# Swapping side chains on a nanobody against a head-tail adaptor protein

The target is a head-tail adaptor protein from Mesorhizobium, possibly just one domain of it.

Target sequence: MTGAGDLDRRIELQSATINNSADYNEEVLTWATYASPWAKMEFHSSTESEASARQYAEMGLFFTIRWRPGVDPKHRLIFEDGTYEILGRPREIGRRQFLKLQARLIE

Starting nanobody (VHH): EVQLVESGGGLVQAGESLRLSCAASGSLAKFYIIGWYRQPPGKQREGVAAIFSRGSTVYAESVKGRFAISKANAKNTVYLQMNSLRPEDTAVYYCKVVQIGRSYWGQGTQVTVSS

The site consists mostly of strands and loops. It includes the target's hydrophobic M41, F43, L61, F79 and L105, along with its acidic E80, D81 and E107. Numbering runs sequentially along each chain, without an antibody scheme.

All structures here come from models, and every effect on binding is computed from them rather than measured. Each design is built on, and compared with, the best design so far. Swapped residues always belong to the nanobody.

## Y32F + F52W + R54Y + S56G

Y32 packs against target D81, G82, L105 and E107, and F52 against target M41, L61, F79 and E80. R54 and S56 hydrogen-bond to target E80, with R54 also salt-bridging D81. What happens when all four change?

Result: Predicted affinity is much lower. No reliable pose emerges, and no single swap can be blamed.

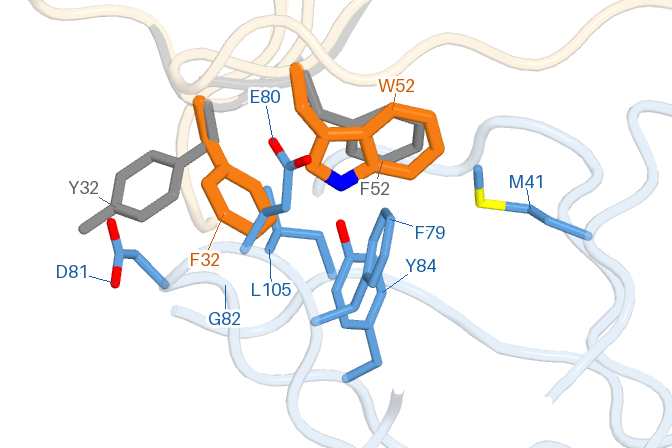
Y32F and F52W overlaid on the earlier pose near target F79, D81 and L105, with old side chains gray, new ones orange and target residues blue. Throughout, dashed lines are the polar contacts of just the one model drawn; only those that persist from model to model count as bonds in the text.

## I33K + A50V + G55I + Y59T

I33 rests on target M59 and A50 on target F43, which Y59 grazes. G55's backbone hydrogen-bonds to target E80. How does this set fare?

Result: The calculation strongly disfavors it and finds no convincing pose. Putting lysine against methionine may contribute.

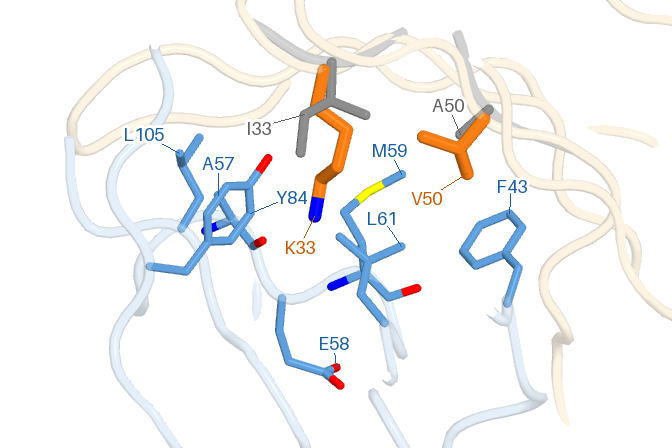
I33K and A50V overlaid on the earlier pose near target F43 and M59.

## Y32T + S53R + V58F + G101A

Y32 lies against target D81, G82, L105 and E107, S53 hydrogen-bonds to target E80's backbone, and V58 meets target M41, E42 and F43. G101 has no stable partner. What do these swaps do?

Result: The design underperforms in silico, with a pose too uncertain to explain why.

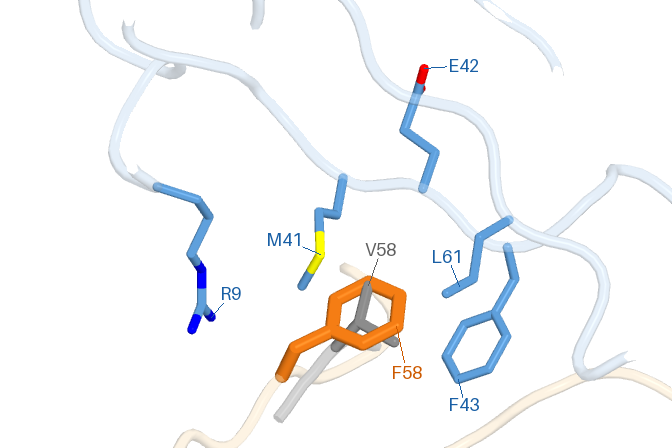
V58F beside target M41, E42 and F43.

## S56Y

In CDR2, S56 sits against target F79 and E80, hydrogen-bonding to E80 through both backbone and side chain. How does tyrosine compare?

Result: Predicted affinity is lower, and the pose is uncertain. Tyrosine's hydroxyl probably sits too far out to replace serine's.

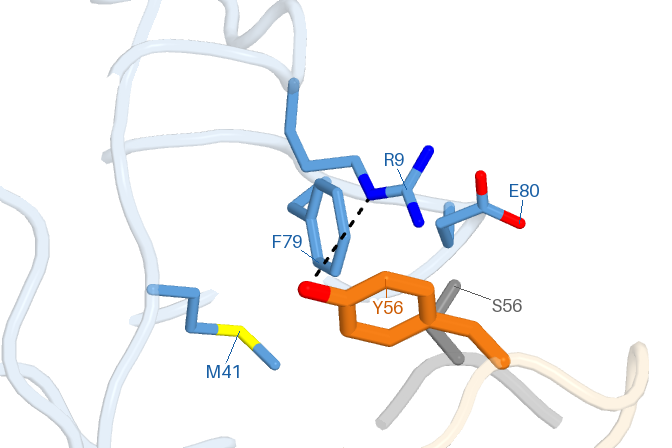
S56Y beside target F79 and E80.

## F52R

F52, also in CDR2, nestles among target M41, L61, F79 and E80. What does a positive charge do here?

Result: The swap is computed to be highly unfavorable, with no dependable pose. Despite the nearby glutamate, this mostly hydrophobic patch likely suits arginine poorly.

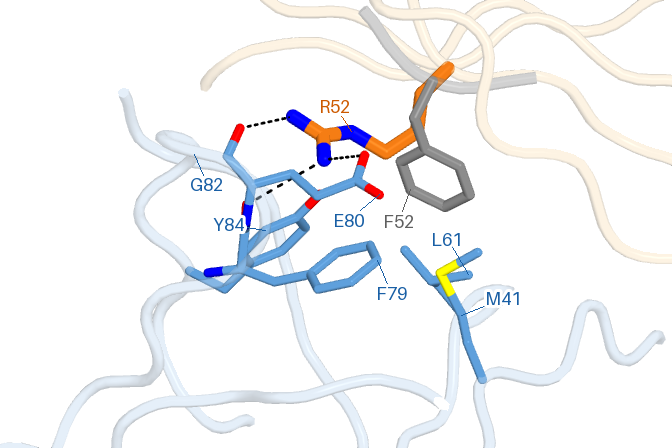
F52R among target M41, L61, F79 and E80.

## G101L

G101 in CDR3 makes no consistent target contact. Does adding a side chain matter?

Result: The calculation disfavors leucine and gives no trustworthy pose. The loop may need glycine's flexibility.

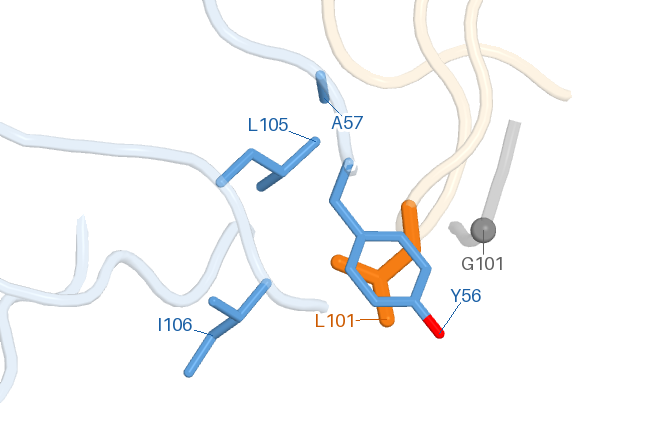
G101L overlaid on the earlier pose near target L105 and I106.

## I100R

I100 in CDR3 leans on target E107. What about arginine?

Result: Predicted affinity is higher, and I100R is carried forward. R100 has no steady partner, so the contacts don't explain the gain. S53 switches its hydrogen bond from target E80's backbone to D81, while Y32 loses target E107 and Y37 its bond to target M59.

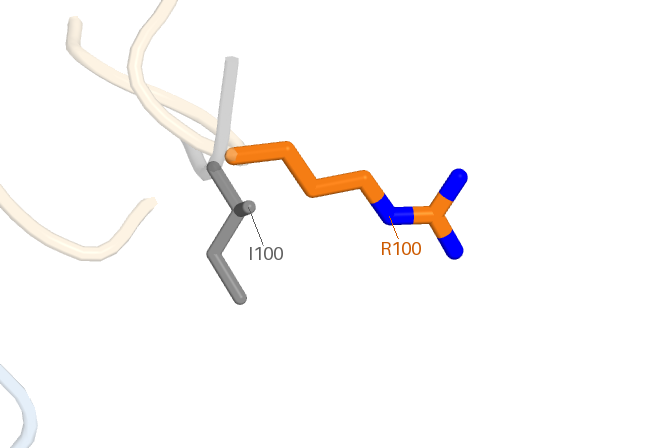
I100R, with the old binder overlaid on the new pose and no target residue close enough to draw.

## R54I

R54 salt-bridges target D81, and its backbone hydrogen-bonds to target E80. How does a hydrophobic replacement do?

Result: It underperforms badly in silico, without a credible pose. Isoleucine cannot form the salt bridge, and its branched bulk may suit this acidic loop poorly.

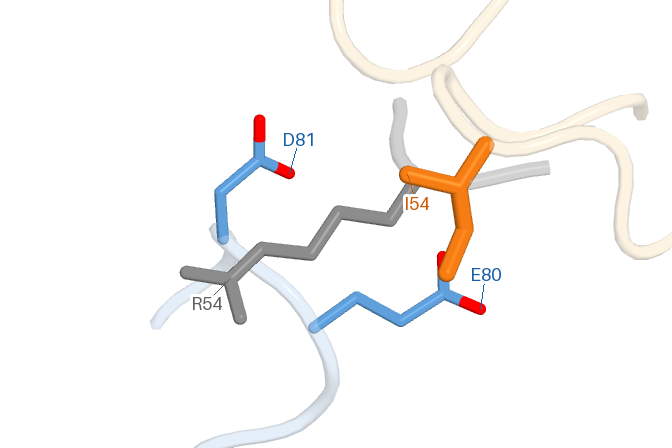
R54I beside target E80 and D81.

## V58L

V58 in CDR2 now touches target M41 and F43. What does one more carbon do?

Result: The calculation favors V58L, and it stays. Leucine adds contact with target E42, probably through its longer reach. A50 settles on target F43, V98 meets target L105, and S53 regains target E80's backbone.

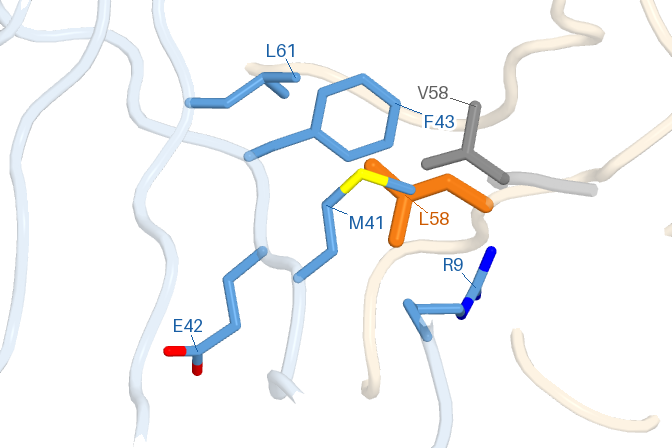
V58L beside target M41, E42 and F43.

## Y32V + I33V + A50K + S103W

Y32 now packs against target G82, Y84 and L105, hydrogen-bonding to Y84 and F79's backbone. I33 touches target M59 and L105, A50 touches target F43, and S103 has no regular partner. How does this combination do?

Result: Predicted affinity is far lower. K50 gains a salt bridge to target E58, but V32 keeps only target L105, which V33 merely brushes. The lost CDR1 contacts may outweigh the gain.

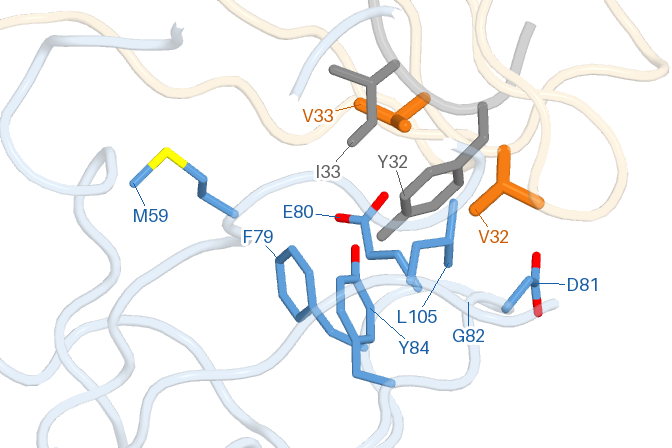
Y32V and I33V near target M59, Y84 and L105.

## S103D

S103 in CDR3 has no lasting target contact. Does a negative charge register?

Result: Predicted affinity is essentially unchanged, so serine stays. D103 only skims target E58 and M59, and the pose shifts, trading some contacts for others.

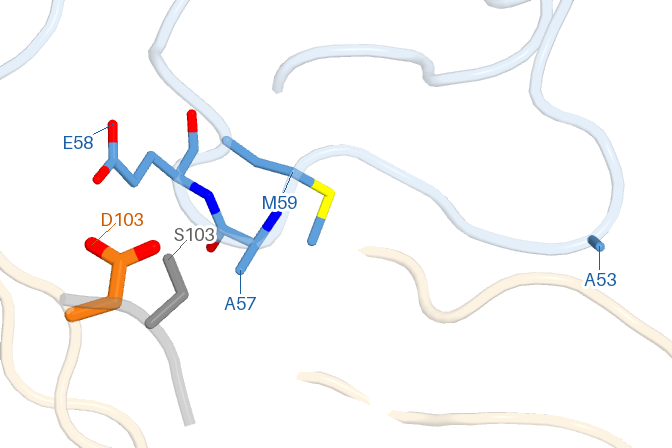
S103D near target E58 and M59.

## I33Y

I33 in CDR1 lies against target M59 and L105. How does an aromatic ring compare?

Result: Tyrosine outperforms isoleucine in silico and is kept. It holds target L105 but loses M59. The ring may fit better, though the contacts alone don't show why.

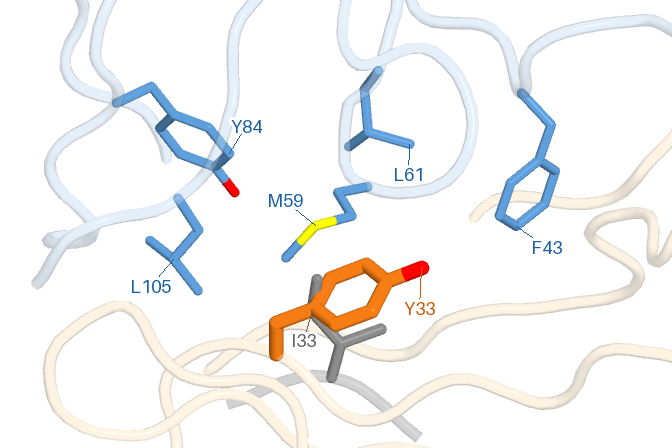
I33Y near target M59, L61 and L105.

## F52V + V98M + R100L + G101S

F52 sits among target M41, L61, F79 and E80. In CDR3, V98 meets target L105, R100 grazes target I106 and E107, and G101 forms a backbone hydrogen bond with I106. What follows from changing all four?

Result: The set is computed to be very unfavorable. V52 retains only target F79, and the three CDR3 replacements make just glancing contact. Either loss could be responsible.

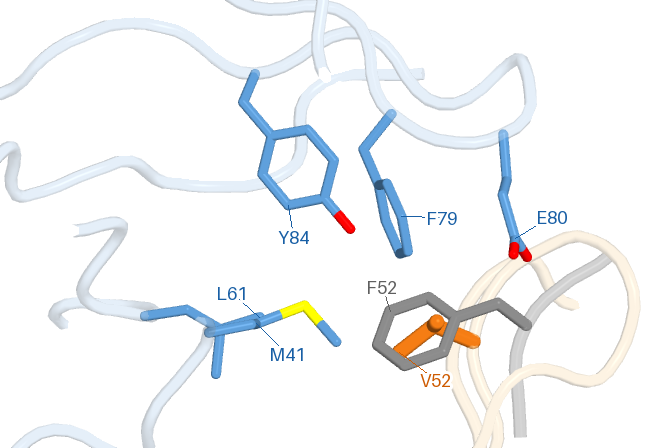
F52V near target M41, L61 and F79.

## F52L

F52 still contacts target M41, L61, F79 and E80. How does leucine, another hydrophobic residue, fare there?

Result: Predicted affinity is much lower. L52 keeps target M41 and F79 but misses L61 and E80, and Y32 loses target D81. Phenylalanine's size and flat shape seem to matter as well as its hydrophobicity.

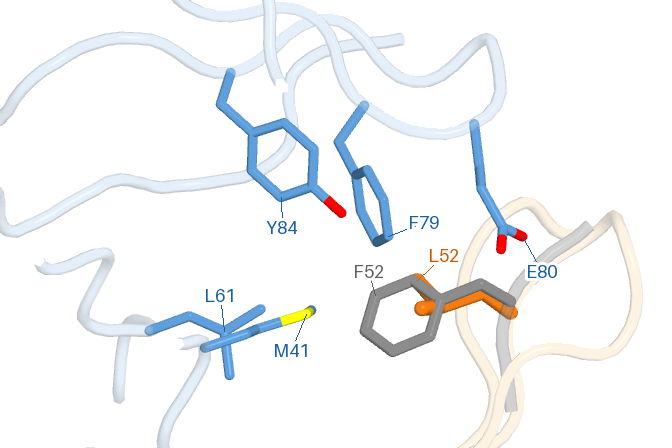
F52L among target M41, L61, F79 and E80.

## F31H + A50V + R54G + R102Q

F31 and R102 have no steady partners. A50 touches target F43, while R54 hydrogen-bonds to target E80 and salt-bridges D81. What is the net effect?

Result: The design outperforms in silico, and all four swaps are kept. H31 hydrogen-bonds to target D81's backbone and packs against D81, G82 and E107, as Y32 lets go of D81 and E107. V50 stays on target F43, G54 hardly reaches target E80, and Q102 remains free.

No swap can take sole credit. The salt bridge is evidently dispensable here, perhaps because H31 now engages target D81, or because glycine avoids the bulk that isoleucine brought.

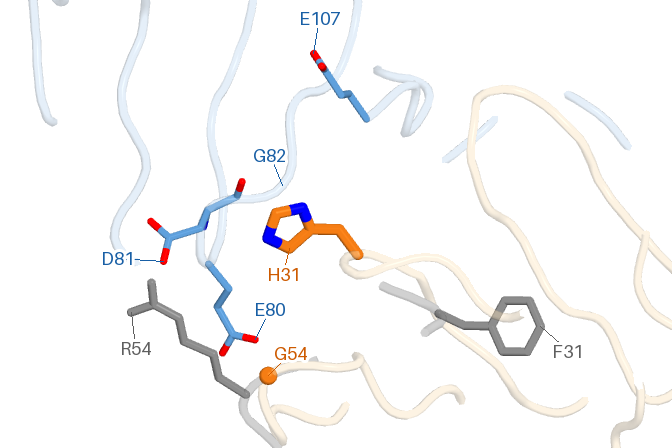
F31H and R54G near target E80, D81 and E107, with the old binder overlaid on the new pose.

## K96Y

K96 in CDR3 just brushes target A57. What does tyrosine change?

Result: The calculation rates the two about equally, so lysine remains. Y96 only grazes target F43, and framework Y37 trades target F43 for target Y56, plausibly an even exchange.

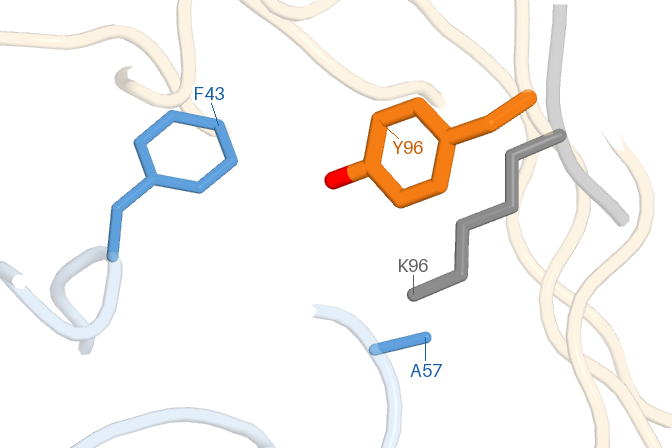
K96Y near target F43 and A57.

## Y33H + L58I + V98T + R100N

Y33 rests on target L61 and L105, and L58 on target M41, E42 and F43. V98 and R100 lightly touch target L105, with R100 also brushing I106. How do these replacements compare?

Result: They are strongly disfavored by the calculation. H33 and I58 keep the same partners, I58 adds target L61, and T98 and N100 stay peripheral, so the contacts don't account for the drop.

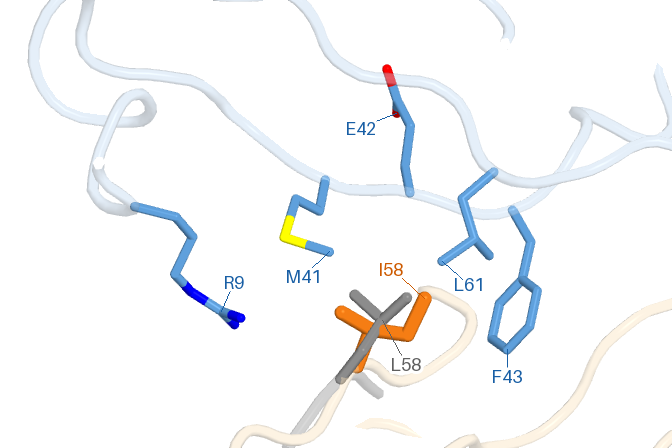
L58I beside target M41, E42, F43 and L61.

## What this target wants from a binder

The best design carries F31H + I33Y + A50V + R54G + V58L + I100R + R102Q. Its modelled interface is confident, and its predicted affinity is far higher than at the start.

Final sequence: EVQLVESGGGLVQAGESLRLSCAASGSLAKHYYIGWYRQPPGKQREGVAVIFSGGSTLYAESVKGRFAISKANAKNTVYLQMNSLRPEDTAVYYCKVVQRGQSYWGQGTQVTVSS

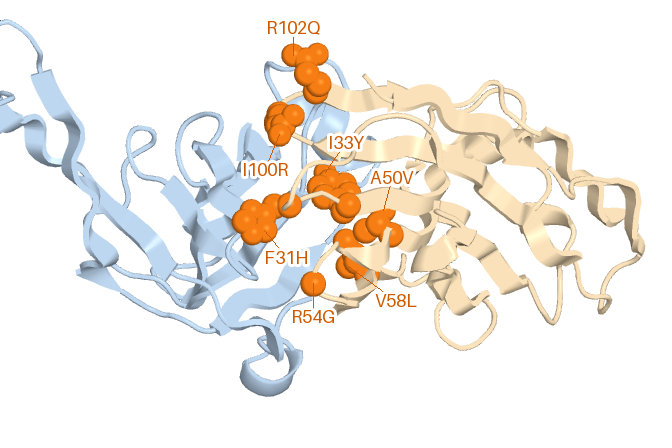
The final complex, with the target pale blue, the binder pale orange and side chains that differ from the start as orange spheres.

The predictions favor hydrophobic side chains of the right shape at the center: F52 against target M41, L61 and F79, L58 against target M41, E42 and F43, and Y33 against target L61 and L105. Y37 and V50 add cover on target F43.

Around them, the models favor polar contacts. S56 hydrogen-bonds to target E80, H31 to target D81's backbone and Q44 to target S49, while the backbones of T57 and G101 bond to target R9 and L105, respectively. Arginine is preferred to isoleucine at 100 for unclear reasons, and the swaps tried alone at 96 and 103 make little difference.

The calculations argue against leucine or arginine at 52, isoleucine at 54, tyrosine at 56 and leucine at 101. Swaps tried only in groups, including H31, V50, G54 and Q102, remain individually untested.